# Substitutions in a nanobody directed at a fungal SCP domain

The target is an SCP domain-containing protein from the fungal family Teratosphaeriaceae, and the sequence shown may be just one domain of it.

Target sequence: MSPSATGAISYTGEALQSAVLNSTNYYRTQHQASGLTWDTTLATYAQDYAEKCLWQHSGGPYGENLAEGYSSPALGIDAWANEEKKYNYAKPKFSESTGHYTQLVWKNTTTVGCGAVQCTNDASNGVNGWYLVCEYTPRGNVEGEYREEVKKPGEGSNDKPGFGGASDPHSGRRLLGALAAAYALLAFCV

The site is made largely of target loops, including W55–H57, G69–Y70, F94, E96 and the stretch from D122 to G129. Strands contribute E64 and E68, and helices contribute K86, G99 and H100.

The binder is a 121-residue nanobody with this starting sequence: QVQLVESGGRLVQTGGSLRLSCAASGDTDSILRMGWFRQAPGKEREFVAAIYGFDGSTYYADSVAGRFTISRDNAKNTVALQMNSLKPEDTAIYYCAARGSYPSRGGYAYWGQGTQVTVSS

Residues are numbered sequentially along each chain, without an antibody numbering scheme. All structures and binding outcomes here come from computation, not measurement. Each step alters the parent, meaning the best design so far, and is compared with it. All substitutions are in the binder.

## Step 1: T28Q, D29E, Y102T

In CDR1, T28 has no steady contact and D29 grazes target K86. In CDR3, Y102 rests against target H57, F94 and E96. Predicted binding is reduced, and the parent is kept. In a shifted pose, Q28 stays free, E29 forms a salt bridge with target K85, and T102 touches only E96, hydrogen-bonding to its backbone. The lost aromatic contact may outweigh these gains.

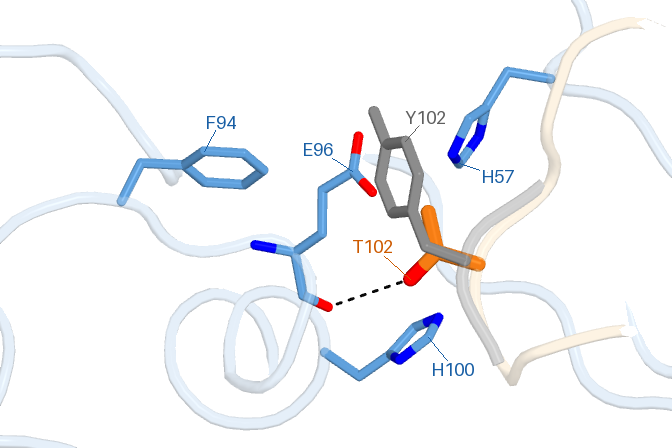
Y102T near target H57, F94, E96 and H100, with the old side chain gray, the new one orange and target residues blue. Dashes in these pictures mark polar contacts in a single prediction; some don't hold up in repeat predictions, and the text doesn't count them.

## Step 2: Y59V, S104D

Y59 in CDR2 lies against target N128, while S104 in CDR3 brushes target W55. The pair is computed to be strongly unfavorable and is dropped. No reliable pose emerges. Valine may be too short to reach N128, or aspartate may suit an already acidic site poorly.

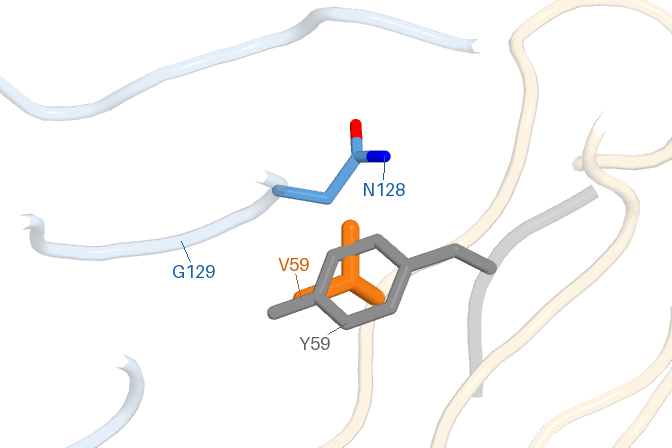
Y59V beside target N128 and G129.

## Step 3: R33L, I51P, Y52V

R33 in CDR1 forms a salt bridge with target E68 and a hydrogen bond to the G126 backbone. In CDR2, I51 has no steady contact, while Y52 lies against target E68, G69 and N128 and hydrogen-bonds to E68 and the N128 backbone. Predicted binding is greatly reduced, so the parent stands. The variant cannot be placed with confidence. Removing the charge and ring next to E68 is a plausible cause, though proline could also distort CDR2.

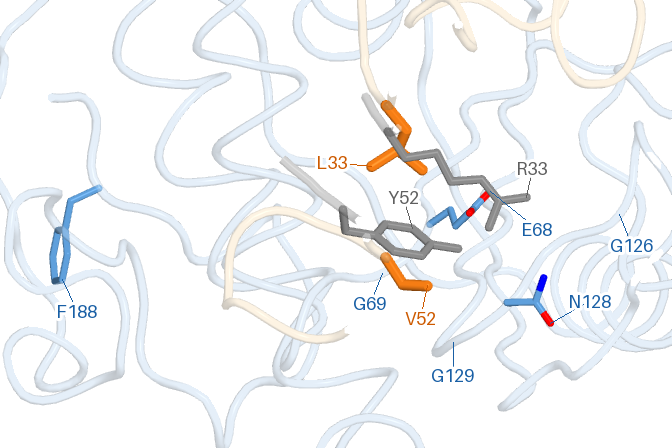
Y52V and R33L near target E68, G69, G126 and N128.

## Step 4: R99V, Y102I, Y108V

In CDR3, R99 leans on target W55, forms a salt bridge with E68 and hydrogen-bonds to the S124 and G126 backbones. Y102 touches target H57, F94 and E96, and Y108 touches S124. These substitutions are computed to be highly unfavorable and are discarded. The pose is uncertain, perhaps because short branched side chains replace neither arginine's polar bonds nor the broad tyrosine rings.

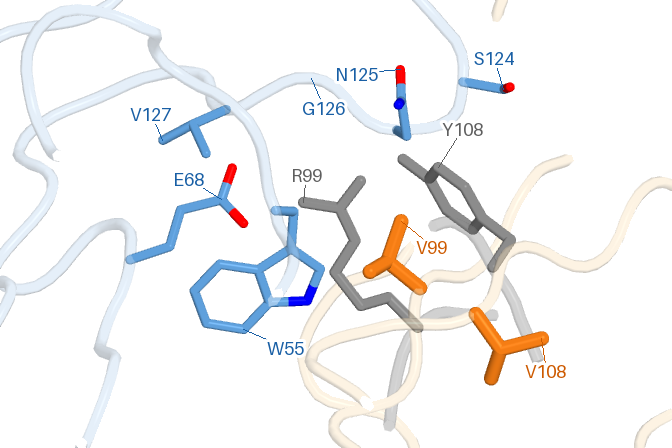
R99V and Y108V near target W55, E68, S124 and G126.

## Step 5: P103Y

P103 in CDR3 nestles against target W55, Q56 and H57. With tyrosine here, predicted binding is reduced, and proline stays. There is no dependable pose to interpret, but this parent's loop may not accommodate the larger, less constrained residue.

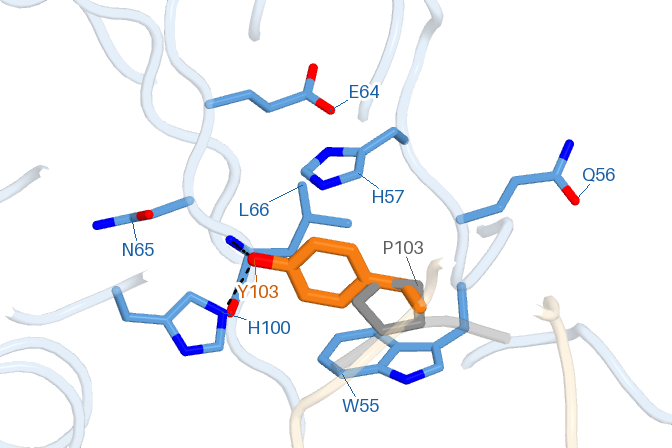
P103Y beside target W55, Q56 and H57.

## Step 6: T28M, D29S, Y52H

T28 is free, D29 lightly touches target K86, and Y52 contacts target E68, G69 and N128. Predicted binding is essentially unchanged, and the parent is retained. The pose moves, with M28 still free and S29 hydrogen-bonded to K86. H52 bonds to the E68 backbone and lies against target G69 and Y70. These new contacts may roughly offset those lost.

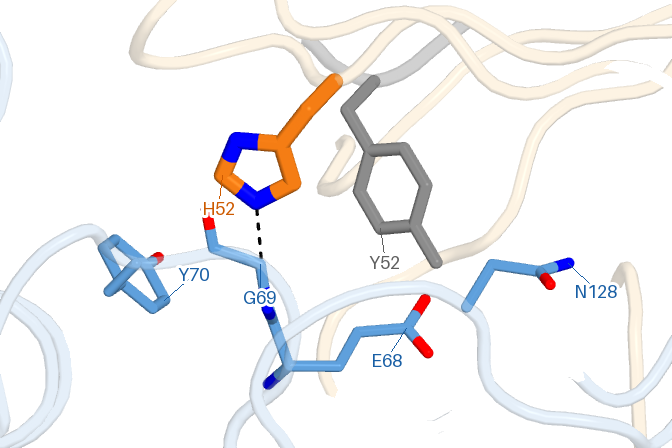
Y52H among target E68, G69, Y70 and N128.

## Step 7: R105G

R105 in CDR3 has no steady contact with the target. Its replacement is computed to be unfavorable and is not kept. G105 is also free, but the pose shifts and neighboring G106 loses its backbone hydrogen bonds to target S124 and N125. The effect thus appears to be indirect, through the loop's conformation.

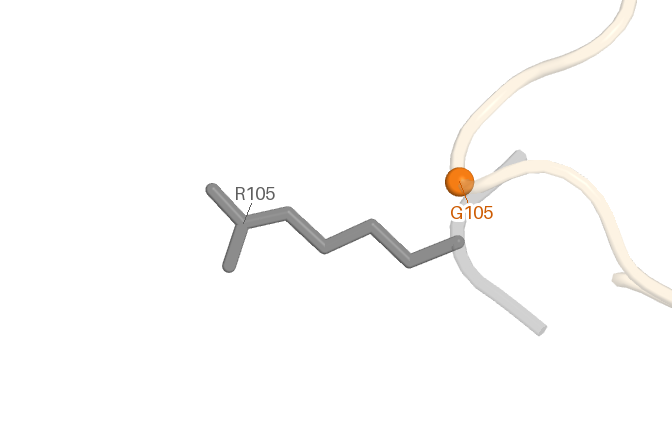
R105G, with no target residue close enough to be drawn.

## Step 8: Y52R, P103G

Y52 hydrogen-bonds to target E68 and the N128 backbone, and P103 sits against target W55–H57. The pair leaves predicted binding about the same, so the parent remains. In an altered pose, R52 forms a salt bridge with E68 and keeps the N128 bond, while G103 bonds backbone to backbone with H57. Binder G100 gains a hydrogen bond to W55, but F47 leaves target D122. Gains and losses seem to balance.

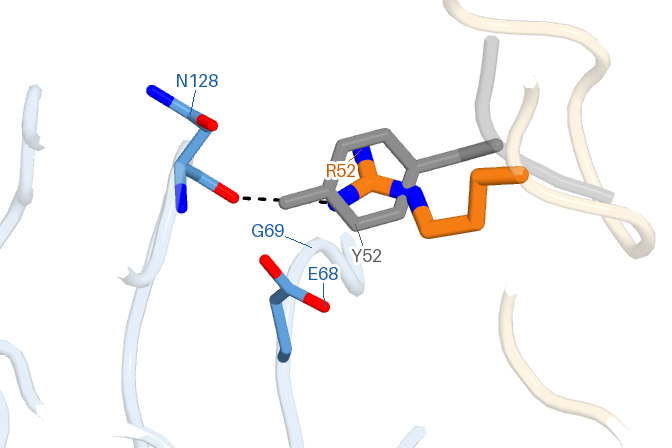
Y52R near target E68, G69 and N128.

## Step 9: T28D, Y52K, G100M

T28 has no steady partner, Y52 contacts target E68, G69 and N128, and G100 in CDR3 skims target W55. Predicted binding is reduced, and the variant is set aside. The pose shifts, leaving D28 free and M100 only grazing W55. K52 touches just G69 and, despite its charge, forms no salt bridge with E68. Lysine may fit less well than the flat groups of tyrosine, histidine or arginine, although its effect is not isolated.

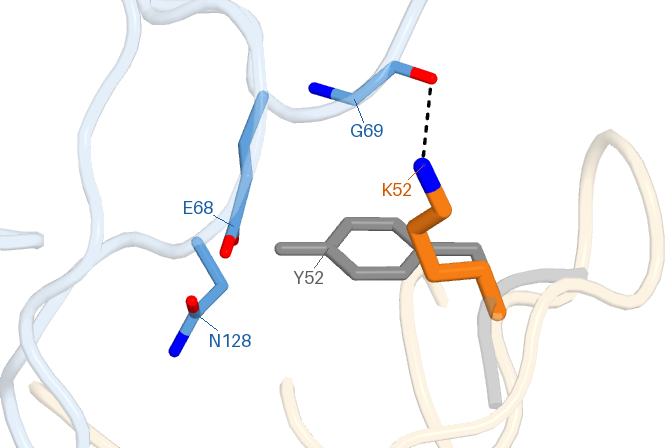
Y52K near target E68, G69 and N128.

## Step 10: L32Y, R105G

L32 in CDR1 lies against target W55, E68 and Y70, while R105 has no steady contact. Predicted binding is improved, and this variant becomes the parent. Y32 keeps leucine's partners and adds a hydrogen bond to the E68 backbone. As the pose shifts, binder R33 gains a bond to target N128 and S104 to E96, while G106 loses its bond to S124. Since R105G alone is computed to be unfavorable, the gain points to Y32, probably because it adds a hydroxyl while preserving nonpolar contact.

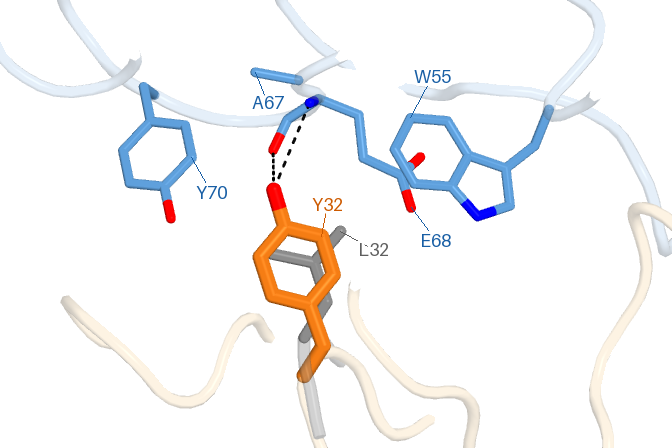
L32Y among target W55, A67, E68 and Y70.

## Step 11: P103Y

In the new parent, P103 touches target L66 as well as W55, Q56 and H57. The substitution is computed to be strongly unfavorable, and proline is retained. No credible pose is found, suggesting that this version of the loop does not readily accept tyrosine either.

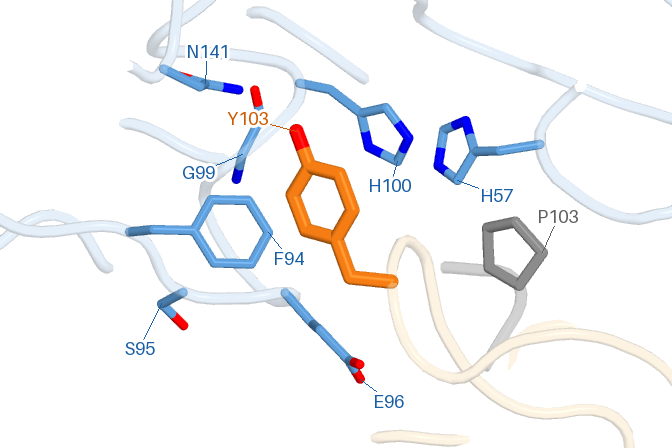
P103Y superposed on the parent's pose, near target H57, F94, E96 and H100.

## Step 12: Y52F, Y59F, P103Y

Y52 lies against target E68 and G69, hydrogen-bonding to E68 and the N128 backbone. Y59 covers target N128 and G129, and P103 meets W55–H57 and L66. Predicted binding is sharply reduced, and none of the three is adopted. The pose is unresolved. P103Y alone has a similar effect, so little can be learned about the phenylalanines.

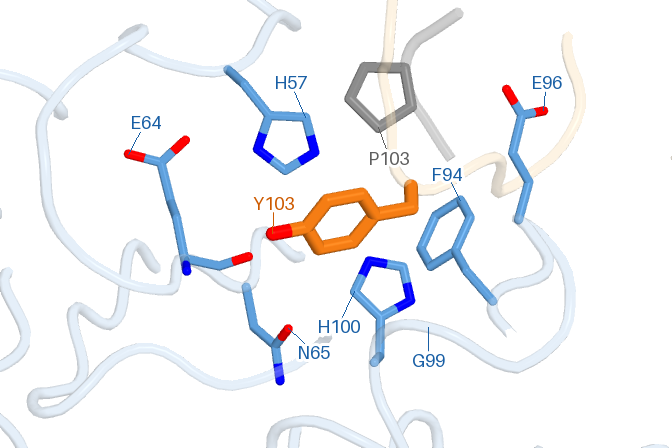
P103Y superposed on the parent's pose, near target H57, E64, F94 and H100.

## Step 13: Y59K, G100R

Y59 rests on target N128 and G129, and G100 makes only slight contact with target W55. Computed to be very unfavorable, the pair is rejected. The model offers no trustworthy pose. Lysine lacks a ring to lay over the target loop, and arginine may crowd the space occupied by glycine; either could be responsible.

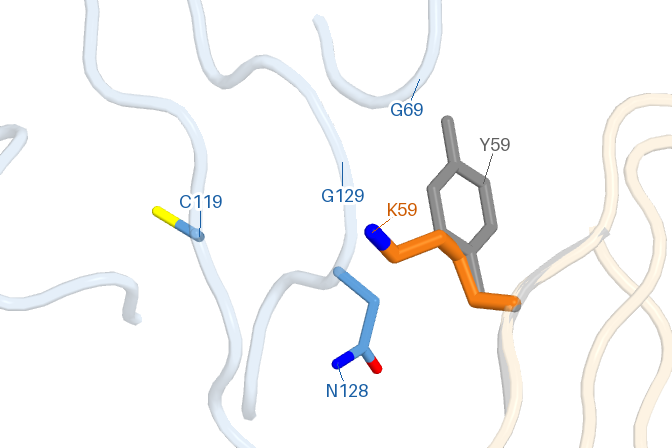
Y59K superposed on the parent's pose, near target G69, N128 and G129.

## Step 14: Y52F, G53L, Y59F

In CDR2, Y52 contacts target E68 and G69 and bonds to E68 and N128, G53 has no steady contact, and Y59 covers N128 and G129. The combination is computed to be favorable and is carried forward. Both phenylalanines keep the ring contacts, F52 gives up the hydrogen bonds, and L53 stays free. Binder Y32 now bonds to the E68 side chain instead of its backbone, and R33 lies against E68 while losing its bond to G126. Removing the hydroxyl at 52 may let Y32 take over at E68, and L53 might reshape the loop.

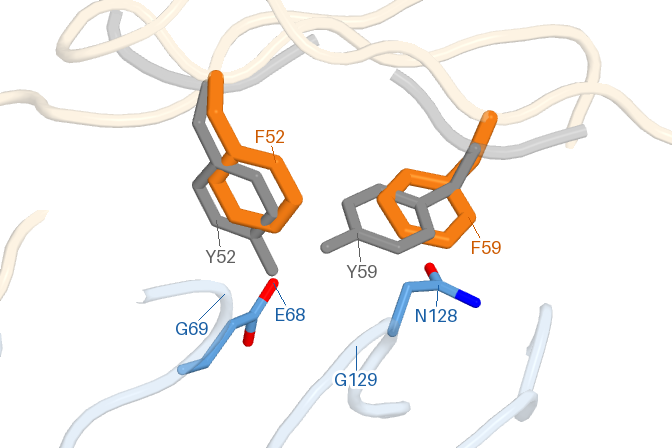
Y52F and Y59F near target E68, G69, N128 and G129.

## Step 15: F52Y

F52 lies against target E68 and G69. Restoring the hydroxyl greatly reduces predicted binding, so F52 stays. Y52 keeps the ring contacts and regains hydrogen bonds to E68 and the N128 backbone, so the contacts do not explain the loss. This comparison isolates a preference for phenylalanine in this parent and shows that added hydrogen bonds need not help.

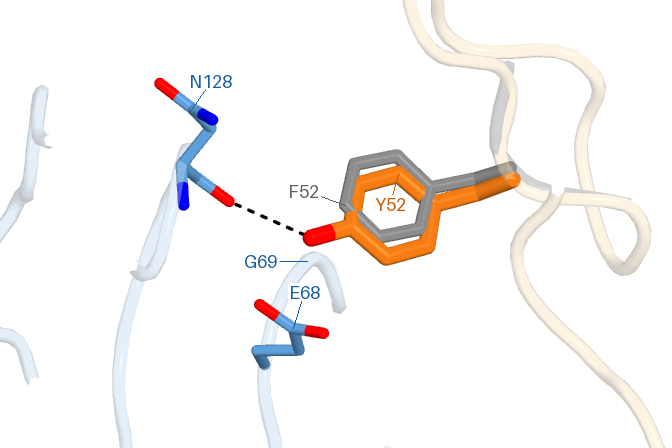
F52Y beside target E68, G69 and N128.

## Step 16: Y108G

Y108 in CDR3 leans against target S124. Without its side chain, predicted binding is improved, and the variant becomes the parent. G108 has no steady contact. However, framework F47 gains a backbone hydrogen bond with target D122 and a contact with N128, and binder G100 bonds to W55, while R33 loses its bond to N128. Glycine may allow nearby parts of the binder to settle against the target.

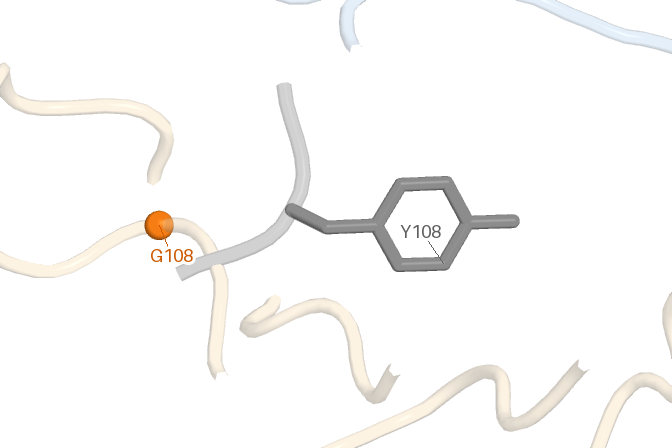
Y108G, with the parent superposed on the variant's pose and no target residue close enough to be drawn.

## Step 17: G100A, P103Y, G108Y

G100 hydrogen-bonds through its backbone to target W55, P103 touches W55–H57 and L66, and G108 is free. Together the substitutions are computed to be favorable, and all are kept. In a shifted pose, Y103 lies among target H57, F94, E96, G99 and H100. Its hydroxyl reaches the E64 backbone, and its own backbone bonds to H57 and E96. A100 has no steady contact, Y108 returns to S124, and binder G106 forms a backbone bond with W55.

The broad contact made by Y103 is a plausible source of the gain, but it depends on context. This variant differs from that of step 12 only by L53 and A100, so one or both may help the binder adopt a shape that accepts tyrosine.

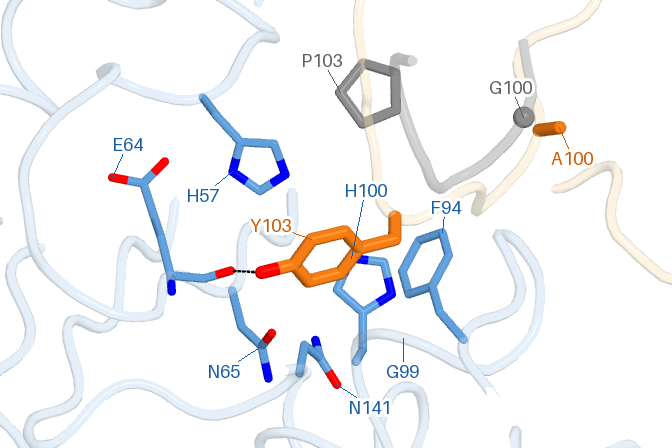
P103Y and G100A near target H57, E64, F94 and H100, with the parent superposed on the variant's pose.

## Step 18: F54T, F59Y

In CDR2, F54 lies against target G69 and Y70, and F59 against N128 and G129. Predicted binding is reduced, leaving the parent in place. T54 touches only Y70, while Y59 keeps both partners and binder F52 gains contact with N128. The smaller surface at 54 may be responsible, though the hydroxyl at 59 cannot be excluded.

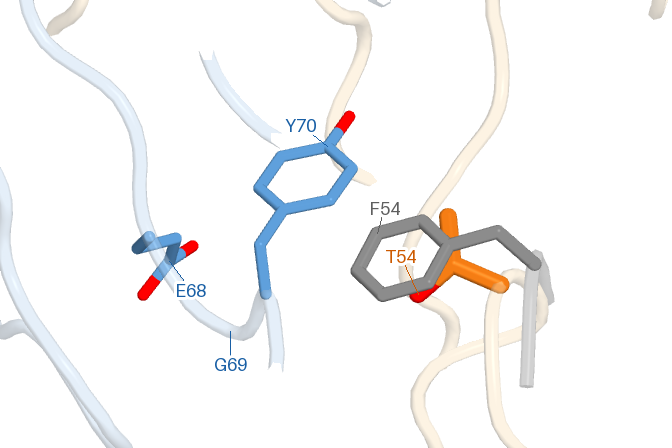
F54T near target E68, G69 and Y70.

## The final design and what the predictions favor

The best design comes from step 17 and carries L32Y, Y52F, G53L, Y59F, G100A, P103Y and R105G. Its predicted binding is greatly improved over the start, and its interface is modelled with confidence.

Final sequence: QVQLVESGGRLVQTGGSLRLSCAASGDTDSIYRMGWFRQAPGKEREFVAAIFLFDGSTFYADSVAGRFTISRDNAKNTVALQMNSLKPEDTAIYYCAARASYYSGGGYAYWGQGTQVTVSS

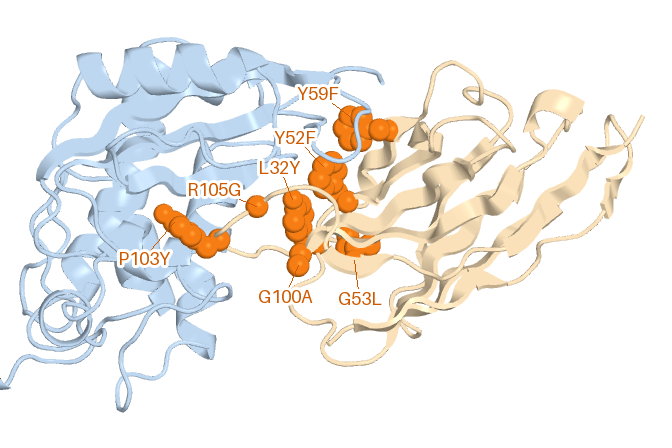
The final complex, with the target pale blue, the binder pale orange and side chains that differ from the start shown as orange spheres.

The predictions favor surrounding target E68 with arginines at binder positions 33 and 99, which supply salt bridges, and a hydrogen-bonding tyrosine at 32. In CDR2, they favor aromatic rings at 52, 54 and 59 over target G69–Y70 and N128–G129, with the clearest evidence for phenylalanine at 52. Framework F37 and F47 add contacts with target S124 and D122.

In CDR3, the favored arrangement places Y103 among target H57, F94 and H100, with Y102 and S104 engaging E96. Tyrosine at 103 succeeds only in the design that also carries L53 and A100, so these are best kept together. Position 108 appears more permissive, as both glycine and tyrosine occur in improved designs.

The predictions argue against restoring the hydroxyl at 52 or introducing G105 without Y32. They also disfavor replacing the key arginines and rings with short side chains, or placing long ones at 100, although those substitutions are tested only in combinations.